Biochemist: What are we starting from, and how does it sit?

The target, a DUF2188 domain-containing protein from the Azotobacter group: MAKTEEYDMAIWSITFNKDGNTVKMVTESAAKPSVEEASRKVLELARREGFERRDNGGGNGAKEPALQLFERYGITLSGILKTG

The starting nanobody: EVQLLESGGGLVQPGGSLRLSCAASGFTIGDSGMSWVRQAPGKGPEWVSGISRDGRVEYYARSVKGRFTISRDNSKNTLYLQMNSLRAEDTAVYYCARGYPNPKDPMSLSSIDYRGQGTLVTVSS

In silico complex, binder last:
Amino acid sequence: MAKTEEYDMAIWSITFNKDGNTVKMVTESAAKPSVEEASRKVLELARREGFERRDNGGGNGAKEPALQLFERYGITLSGILKTG
Amino acid sequence: EVQLLESGGGLVQPGGSLRLSCAASGFTIGDSGMSWVRQAPGKGPEWVSGISRDGRVEYYARSVKGRFTISRDNSKNTLYLQMNSLRAEDTAVYYCARGYPNPKDPMSLSSIDYRGQGTLVTVSS
Repeated sequence: MAKTEEYDMAIWSITFNKDGNTVKMVTESAAKPSVEEASRKVLELARREGFERRDNGGGNGAKEPALQLFERYGITLSGILKTG
Repeated sequence: EVQLLESGGGLVQPGGSLRLSCAASGFTIGDSGMSWVRQAPGKGPEWVSGISRDGRVEYYARSVKGRFTISRDNSKNTLYLQMNSLRAEDTAVYYCARGYPNPKDPMSLSSIDYRGQGTLVTVSS
């Protein structure tokens, strides 16, 4: 009988750049977030914080979260690191 | 009344480190975002770094990327700035501030309330 995989929840920092500034956000996850997962969290932060968009709200149809970040906001991920 | 008291400044050689502290009173820092702003002699104020009220999001200006780390200890009502790899251009009076830049008007200081006397950091060989 398979057991649920046990991970201690860890704290991860997701680092990205917006308009020349570096932003570091923390998230909790048992495993290191993938680039896709990190990008989705940054997209939510960008929407919640009201970051200035570069696509004038029209979008270009991109589906990958990392590409959406770049095209909507000019955001590029620069690191995902365990912080605790 | 709201007060912000900065400390930890001093004279340091290039490449050195300093840790700034800001003791807040008259409000609970855990209820607001916080920032560090600096002003070099003869220049306008420059936002340096900000941190969300729960500490989960940290913001850094390009000029300090990778060298400075903002943190907060809400139980002590205190904000910190760890400054590493200091350079001559970091010489300034550093102010603790309540708030951080509105993302719709980035780098604007209009939403940032700084009222302390600051702490002087001098980086000189």

Structural biologist: Every structure and binding effect here is computed, not measured. Numbering is sequential along each chain, not by an antibody scheme. The binder's CDR2 and adjoining framework run along a target strand, with Arg56, Glu58 and Tyr60 making backbone hydrogen bonds to target Val26, Lys24 and Thr22, respectively. Arg56 and Glu58 also form salt bridges with target Glu28 and Lys24. Binder Val57 rests against target Leu45, Tyr59 against target Val23 and Phe51, and Pro103 against target Phe51.

Biochemist: Take binder aspartate 105 to asparagine. Is predicted binding up, down or flat?

Structural biologist: Up. Neither version of this CDR3 residue keeps a steady hold on the target, so contacts don't explain the gain. This mutant becomes the parent, the design that further edits build on.

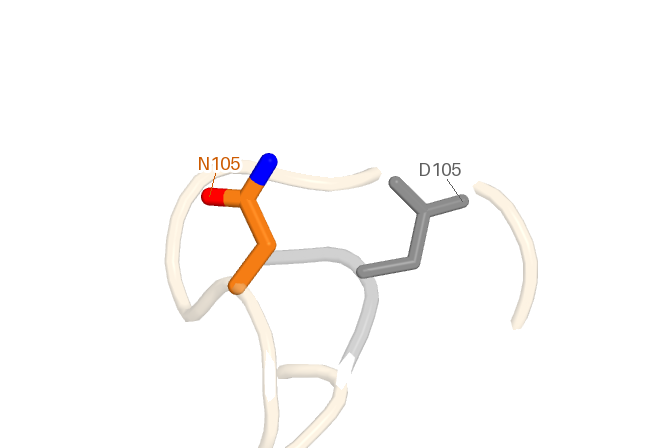
Aspartate 105 to asparagine, old side chain gray and new orange, with no target residue (blue in close-ups) near enough to draw. Throughout, dashed lines are the polar contacts of just the one model drawn; a bond that most other predictions lack is treated as absent in the text.

Biochemist: Does changing tyrosine 59 to glutamine and lysine 104 to tyrosine impair binding?

Structural biologist: Yes, predicted binding is severely impaired. In the parent, Tyr59 lies against target Val23 and Phe51, while Lys104 grazes the target's Gly50 to Glu52 loop. The mutant can't be placed reliably, and neither edit can be blamed alone.

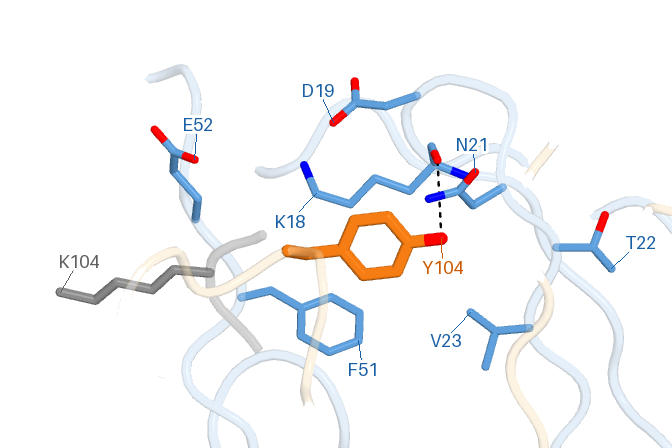
Lysine 104 to tyrosine, with target residues including Lys18, Phe51 and Glu52.

Biochemist: True or false: the arginine 56 to phenylalanine mutant binds less tightly than the parent.

Structural biologist: True, as modelled. The backbone bond and packing with target Val26 survive, and binder Glu58 gains a salt bridge to target Lys24 that the parent lacks. But phenylalanine can't make arginine's additional hydrogen bond to the Val26 backbone, which may explain the loss.

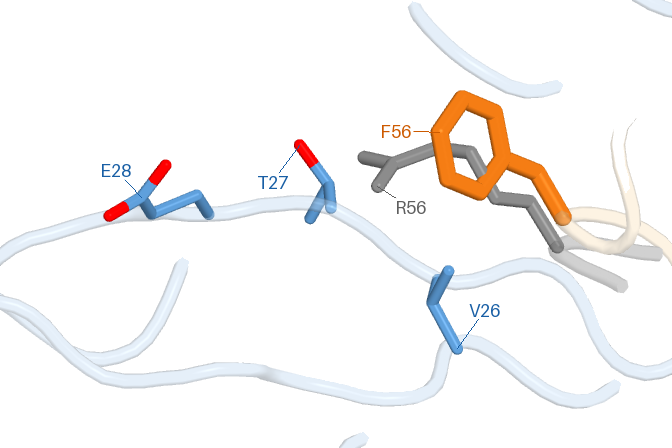
Arginine 56 to phenylalanine, beside target Val26, Thr27 and Glu28.

Biochemist: Glutamate 58 to aspartate: up, down or flat?

Structural biologist: Far down, in the prediction. Glu58 pairs backbones with target Lys24 and lies against it, whereas the mutant finds no dependable placement. The charge is unchanged, so side-chain length probably matters.

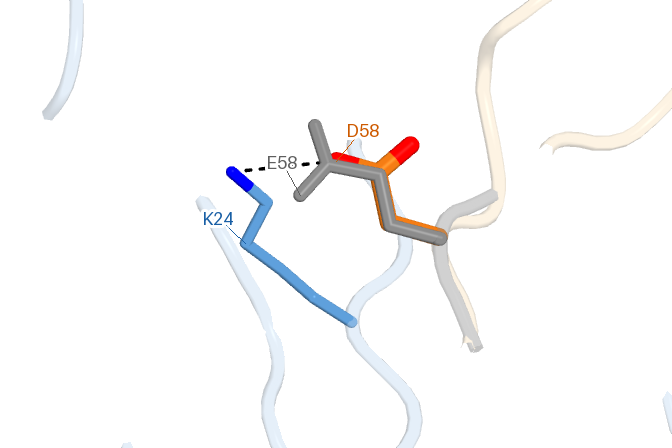
Glutamate 58 to aspartate, beside target Lys24.

Biochemist: Does tyrosine 59 to isoleucine impair binding?

Structural biologist: Yes, a large loss is predicted, and how the binder sits becomes uncertain. Isoleucine is hydrophobic, but presumably can't cover target Val23 and Phe51 as a flat ring does.

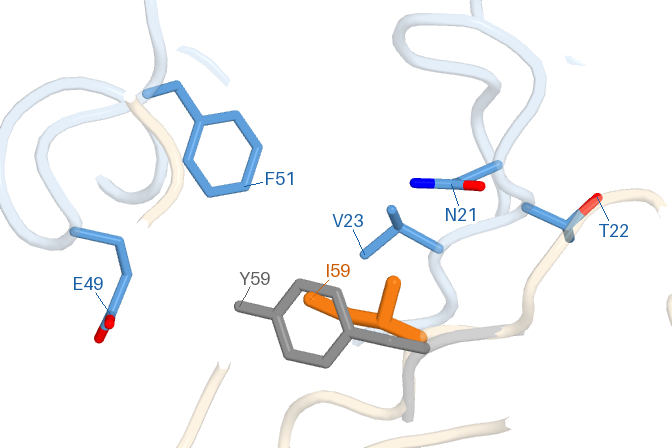
Tyrosine 59 to isoleucine, near target Val23, Glu49 and Phe51.

Biochemist: True or false: valine 57 to tryptophan with glutamate 58 to aspartate weakens binding.

Structural biologist: True, expected binding is much weaker. The parent's residues contact target Leu45 and Lys24, but the mutant yields no trustworthy complex. Aspartate is already very damaging alone, so tryptophan's share is unknown.

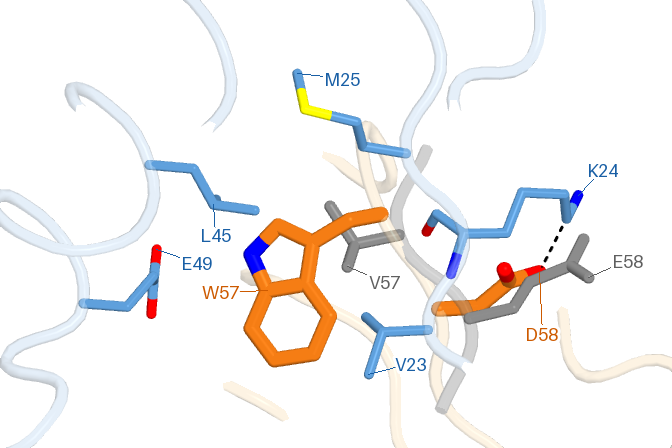
Valine 57 to tryptophan and glutamate 58 to aspartate, near target Lys24, Met25 and Leu45.

Biochemist: Which way does binding go with tyrosine 59 to leucine?

Structural biologist: Predicted binding drops steeply, again without a reliable placement. Leucine branches differently from isoleucine yet also fails, suggesting that target Val23 and Phe51 need more than a greasy neighbour.

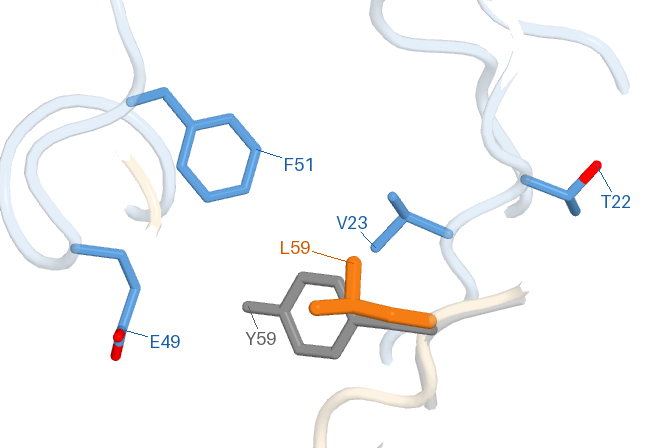
Tyrosine 59 to leucine, with target Thr22, Val23, Glu49 and Phe51.

Biochemist: Does valine 57 to threonine plus tyrosine 100 to valine impair binding?

Structural biologist: Yes, greatly, by the prediction. Where Val57 sits against target Leu45, the more polar threonine only skims it and the nearby strand. In CDR3, Val100 loses tyrosine's hydrogen bond to target Glu49. Either change could be responsible.

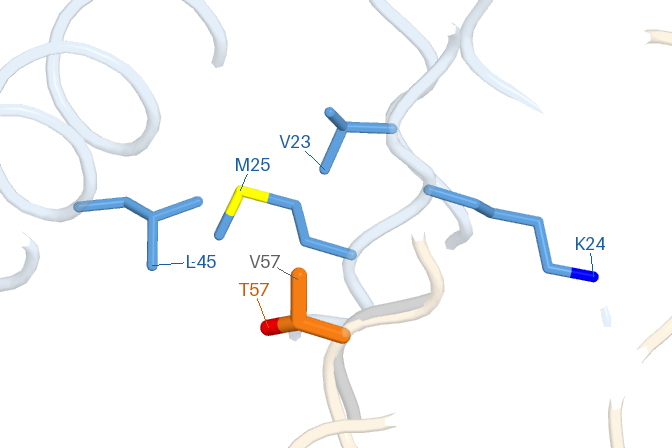
Valine 57 to threonine, with target Val23, Lys24, Met25 and Leu45.

Biochemist: True or false: tyrosine 100 to serine with lysine 104 to arginine loosens binding.

Structural biologist: False; it is predicted to bind more tightly, and both edits join Asn105 in the parent. Ser100 gives up the bond to target Glu49, and Arg104 only brushes the target loop, as lysine does, so contacts explain neither the gain nor which edit supplies it. That bond looks dispensable, which casts suspicion on Thr57 in the previous mutant.

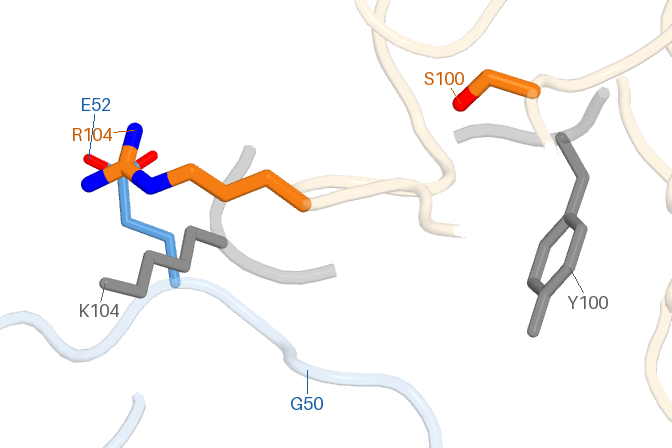
Lysine 104 to arginine and tyrosine 100 to serine, with target Gly50 and Glu52 and the old binder overlaid on the new pose.

Biochemist: Tyrosine 59 to threonine: up, down or flat?

Structural biologist: Computed binding is sharply down. Threonine still meets target Val23 but no longer Phe51, suggesting that tyrosine's value lies in spanning both.

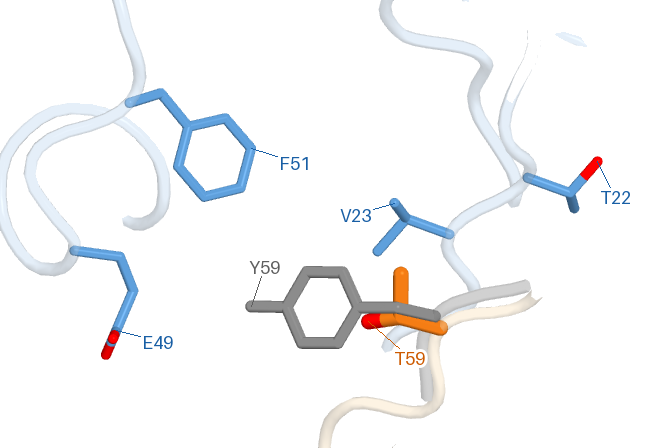
Tyrosine 59 to threonine, near target Val23 and Phe51.

Biochemist: Does glutamate 58 to glutamine impair binding?

Structural biologist: Yes, modelled binding is impaired. Glutamine keeps the backbone bond and packing with target Lys24, and binder Tyr60 now leans on that lysine too. Losing the negative charge beside it is the likely cost. Taken with aspartate, this suggests both length and charge count.

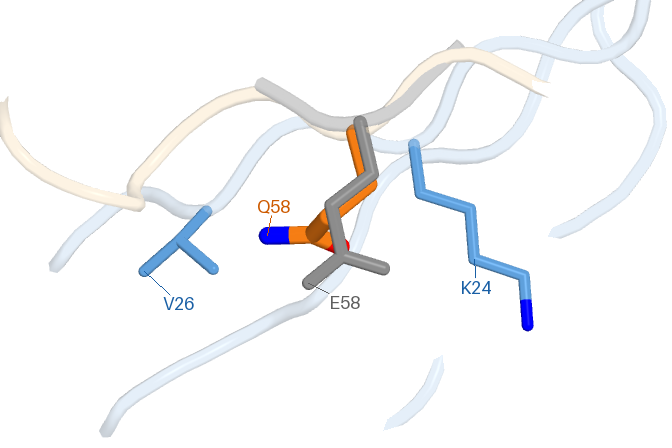
Glutamate 58 to glutamine, beside target Lys24 and Val26.

Biochemist: True or false: the arginine 104 to tyrosine mutant binds less tightly than the parent.

Structural biologist: True, it is expected to. Yet where arginine hardly reaches the target, tyrosine lies against target Lys18, Asn21, Val23 and Phe51 and hydrogen-bonds to the backbones of target Lys18 and Glu52. Binder Asn102 and Asn105 gain contacts as well. None of that explains the loss; a busier interface needn't be a better one.

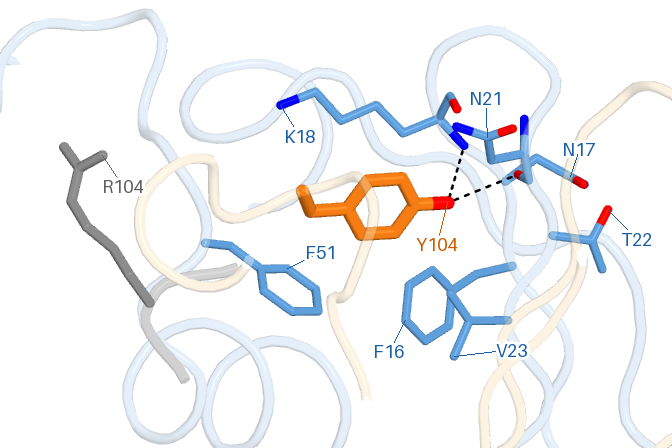
Arginine 104 to tyrosine, near target Lys18, Asn21, Val23 and Phe51, with the old binder overlaid on the new pose.

Biochemist: Aspartate 54 to serine with isoleucine 112 to valine: up, down or flat?

Structural biologist: Down, in the prediction. These CDR2 and CDR3 positions make no lasting target contact before or after. An effect on loop shape is possible, but contacts offer no explanation.

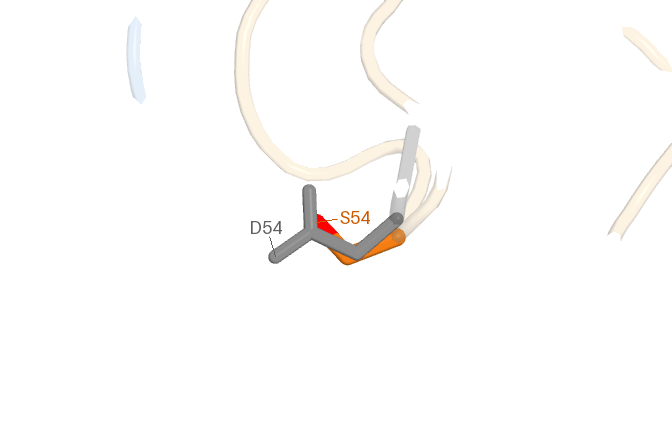
Aspartate 54 to serine, with no target residue near enough to draw.

Biochemist: Does valine 57 to phenylalanine impair binding?

Structural biologist: Yes, predicted binding suffers badly. The parent's valine nestles between Met25 on the target's strand and Leu45 on its helix. The mutant has no convincing placement, plausibly because the ring overfills that space.

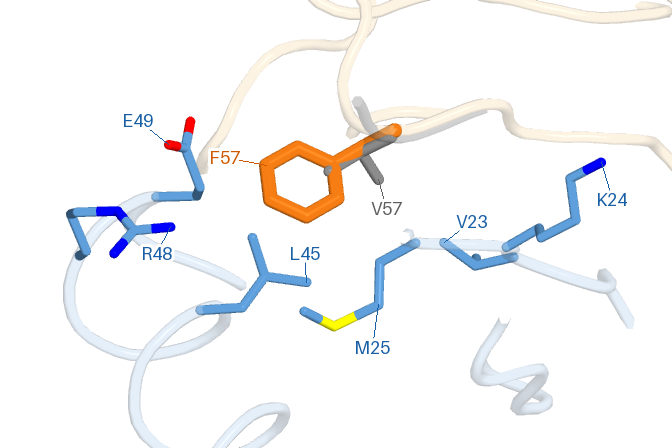
Valine 57 to phenylalanine, near target Met25, Leu45 and Arg48.

Biochemist: True or false: tyrosine 59 to tryptophan weakens binding.

Structural biologist: True, and the computed loss is large. Tryptophan keeps target Val23 but loses Phe51, and new packing between binder Pro103 and target Glu49 doesn't compensate. Being aromatic apparently isn't enough; the ring's shape must fit too.

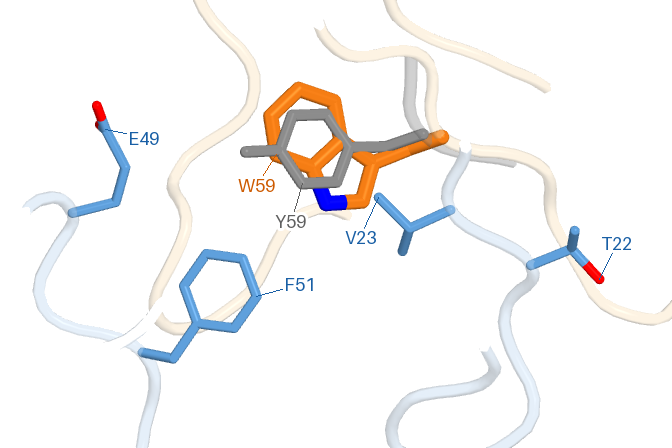
Tyrosine 59 to tryptophan, near target Val23, Glu49 and Phe51.

Biochemist: Proline 103 to alanine: up, down or flat?

Structural biologist: Predicted binding is far up, and the edit is kept. Alanine, like proline, only grazes target Glu49. However, binder Arg104 now settles against target Gly50, and binder Asn105 pairs backbones with target Glu49 and Gly50. Removing proline's constraint may let CDR3 fit around the end of the target helix.

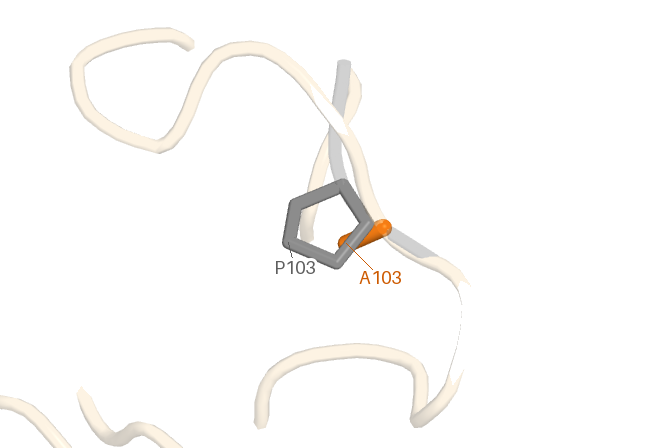
Proline 103 to alanine, with no target residue near enough to draw.

Biochemist: Which design comes out best overall?

Structural biologist: That one, predicted to bind far better than the start and with a confidently modelled interface. It carries tyrosine 100 to serine, proline 103 to alanine, lysine 104 to arginine and aspartate 105 to asparagine, all in CDR3.

Its sequence: EVQLLESGGGLVQPGGSLRLSCAASGFTIGDSGMSWVRQAPGKGPEWVSGISRDGRVEYYARSVKGRFTISRDNSKNTLYLQMNSLRAEDTAVYYCARGSPNARNPMSLSSIDYRGQGTLVTVSS

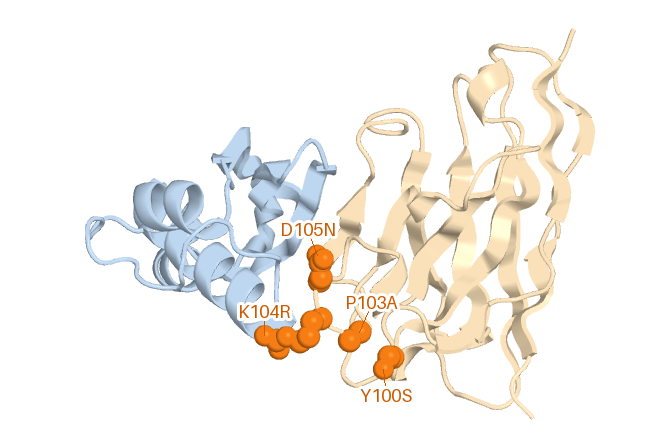
The final complex, target pale blue and binder pale orange, with side chains that differ from the start as orange spheres.

Biochemist: So what does this target want from a binder?

Structural biologist: The predictions favor backbone pairing with the target strand through binder positions 56, 58 and 60. Along it they prefer hydrogen-bonding arginine at 56, small hydrophobic valine at 57 against target Met25 and Leu45, long acidic glutamate at 58 beside target Lys24, and tyrosine at 59 spanning target Val23 and Phe51.

In CDR3 they favor Ala103, Asn105, and Ser100 together with Arg104. That loop hydrogen-bonds to the backbone of target Arg47, Glu49 and Gly50, while binder Pro106 and Met107 cover target Phe51. They disfavor bulk at 57, a shorter or neutral side chain at 58, every replacement tried at 59, and rings at 56 or 104, even when a ring adds contacts.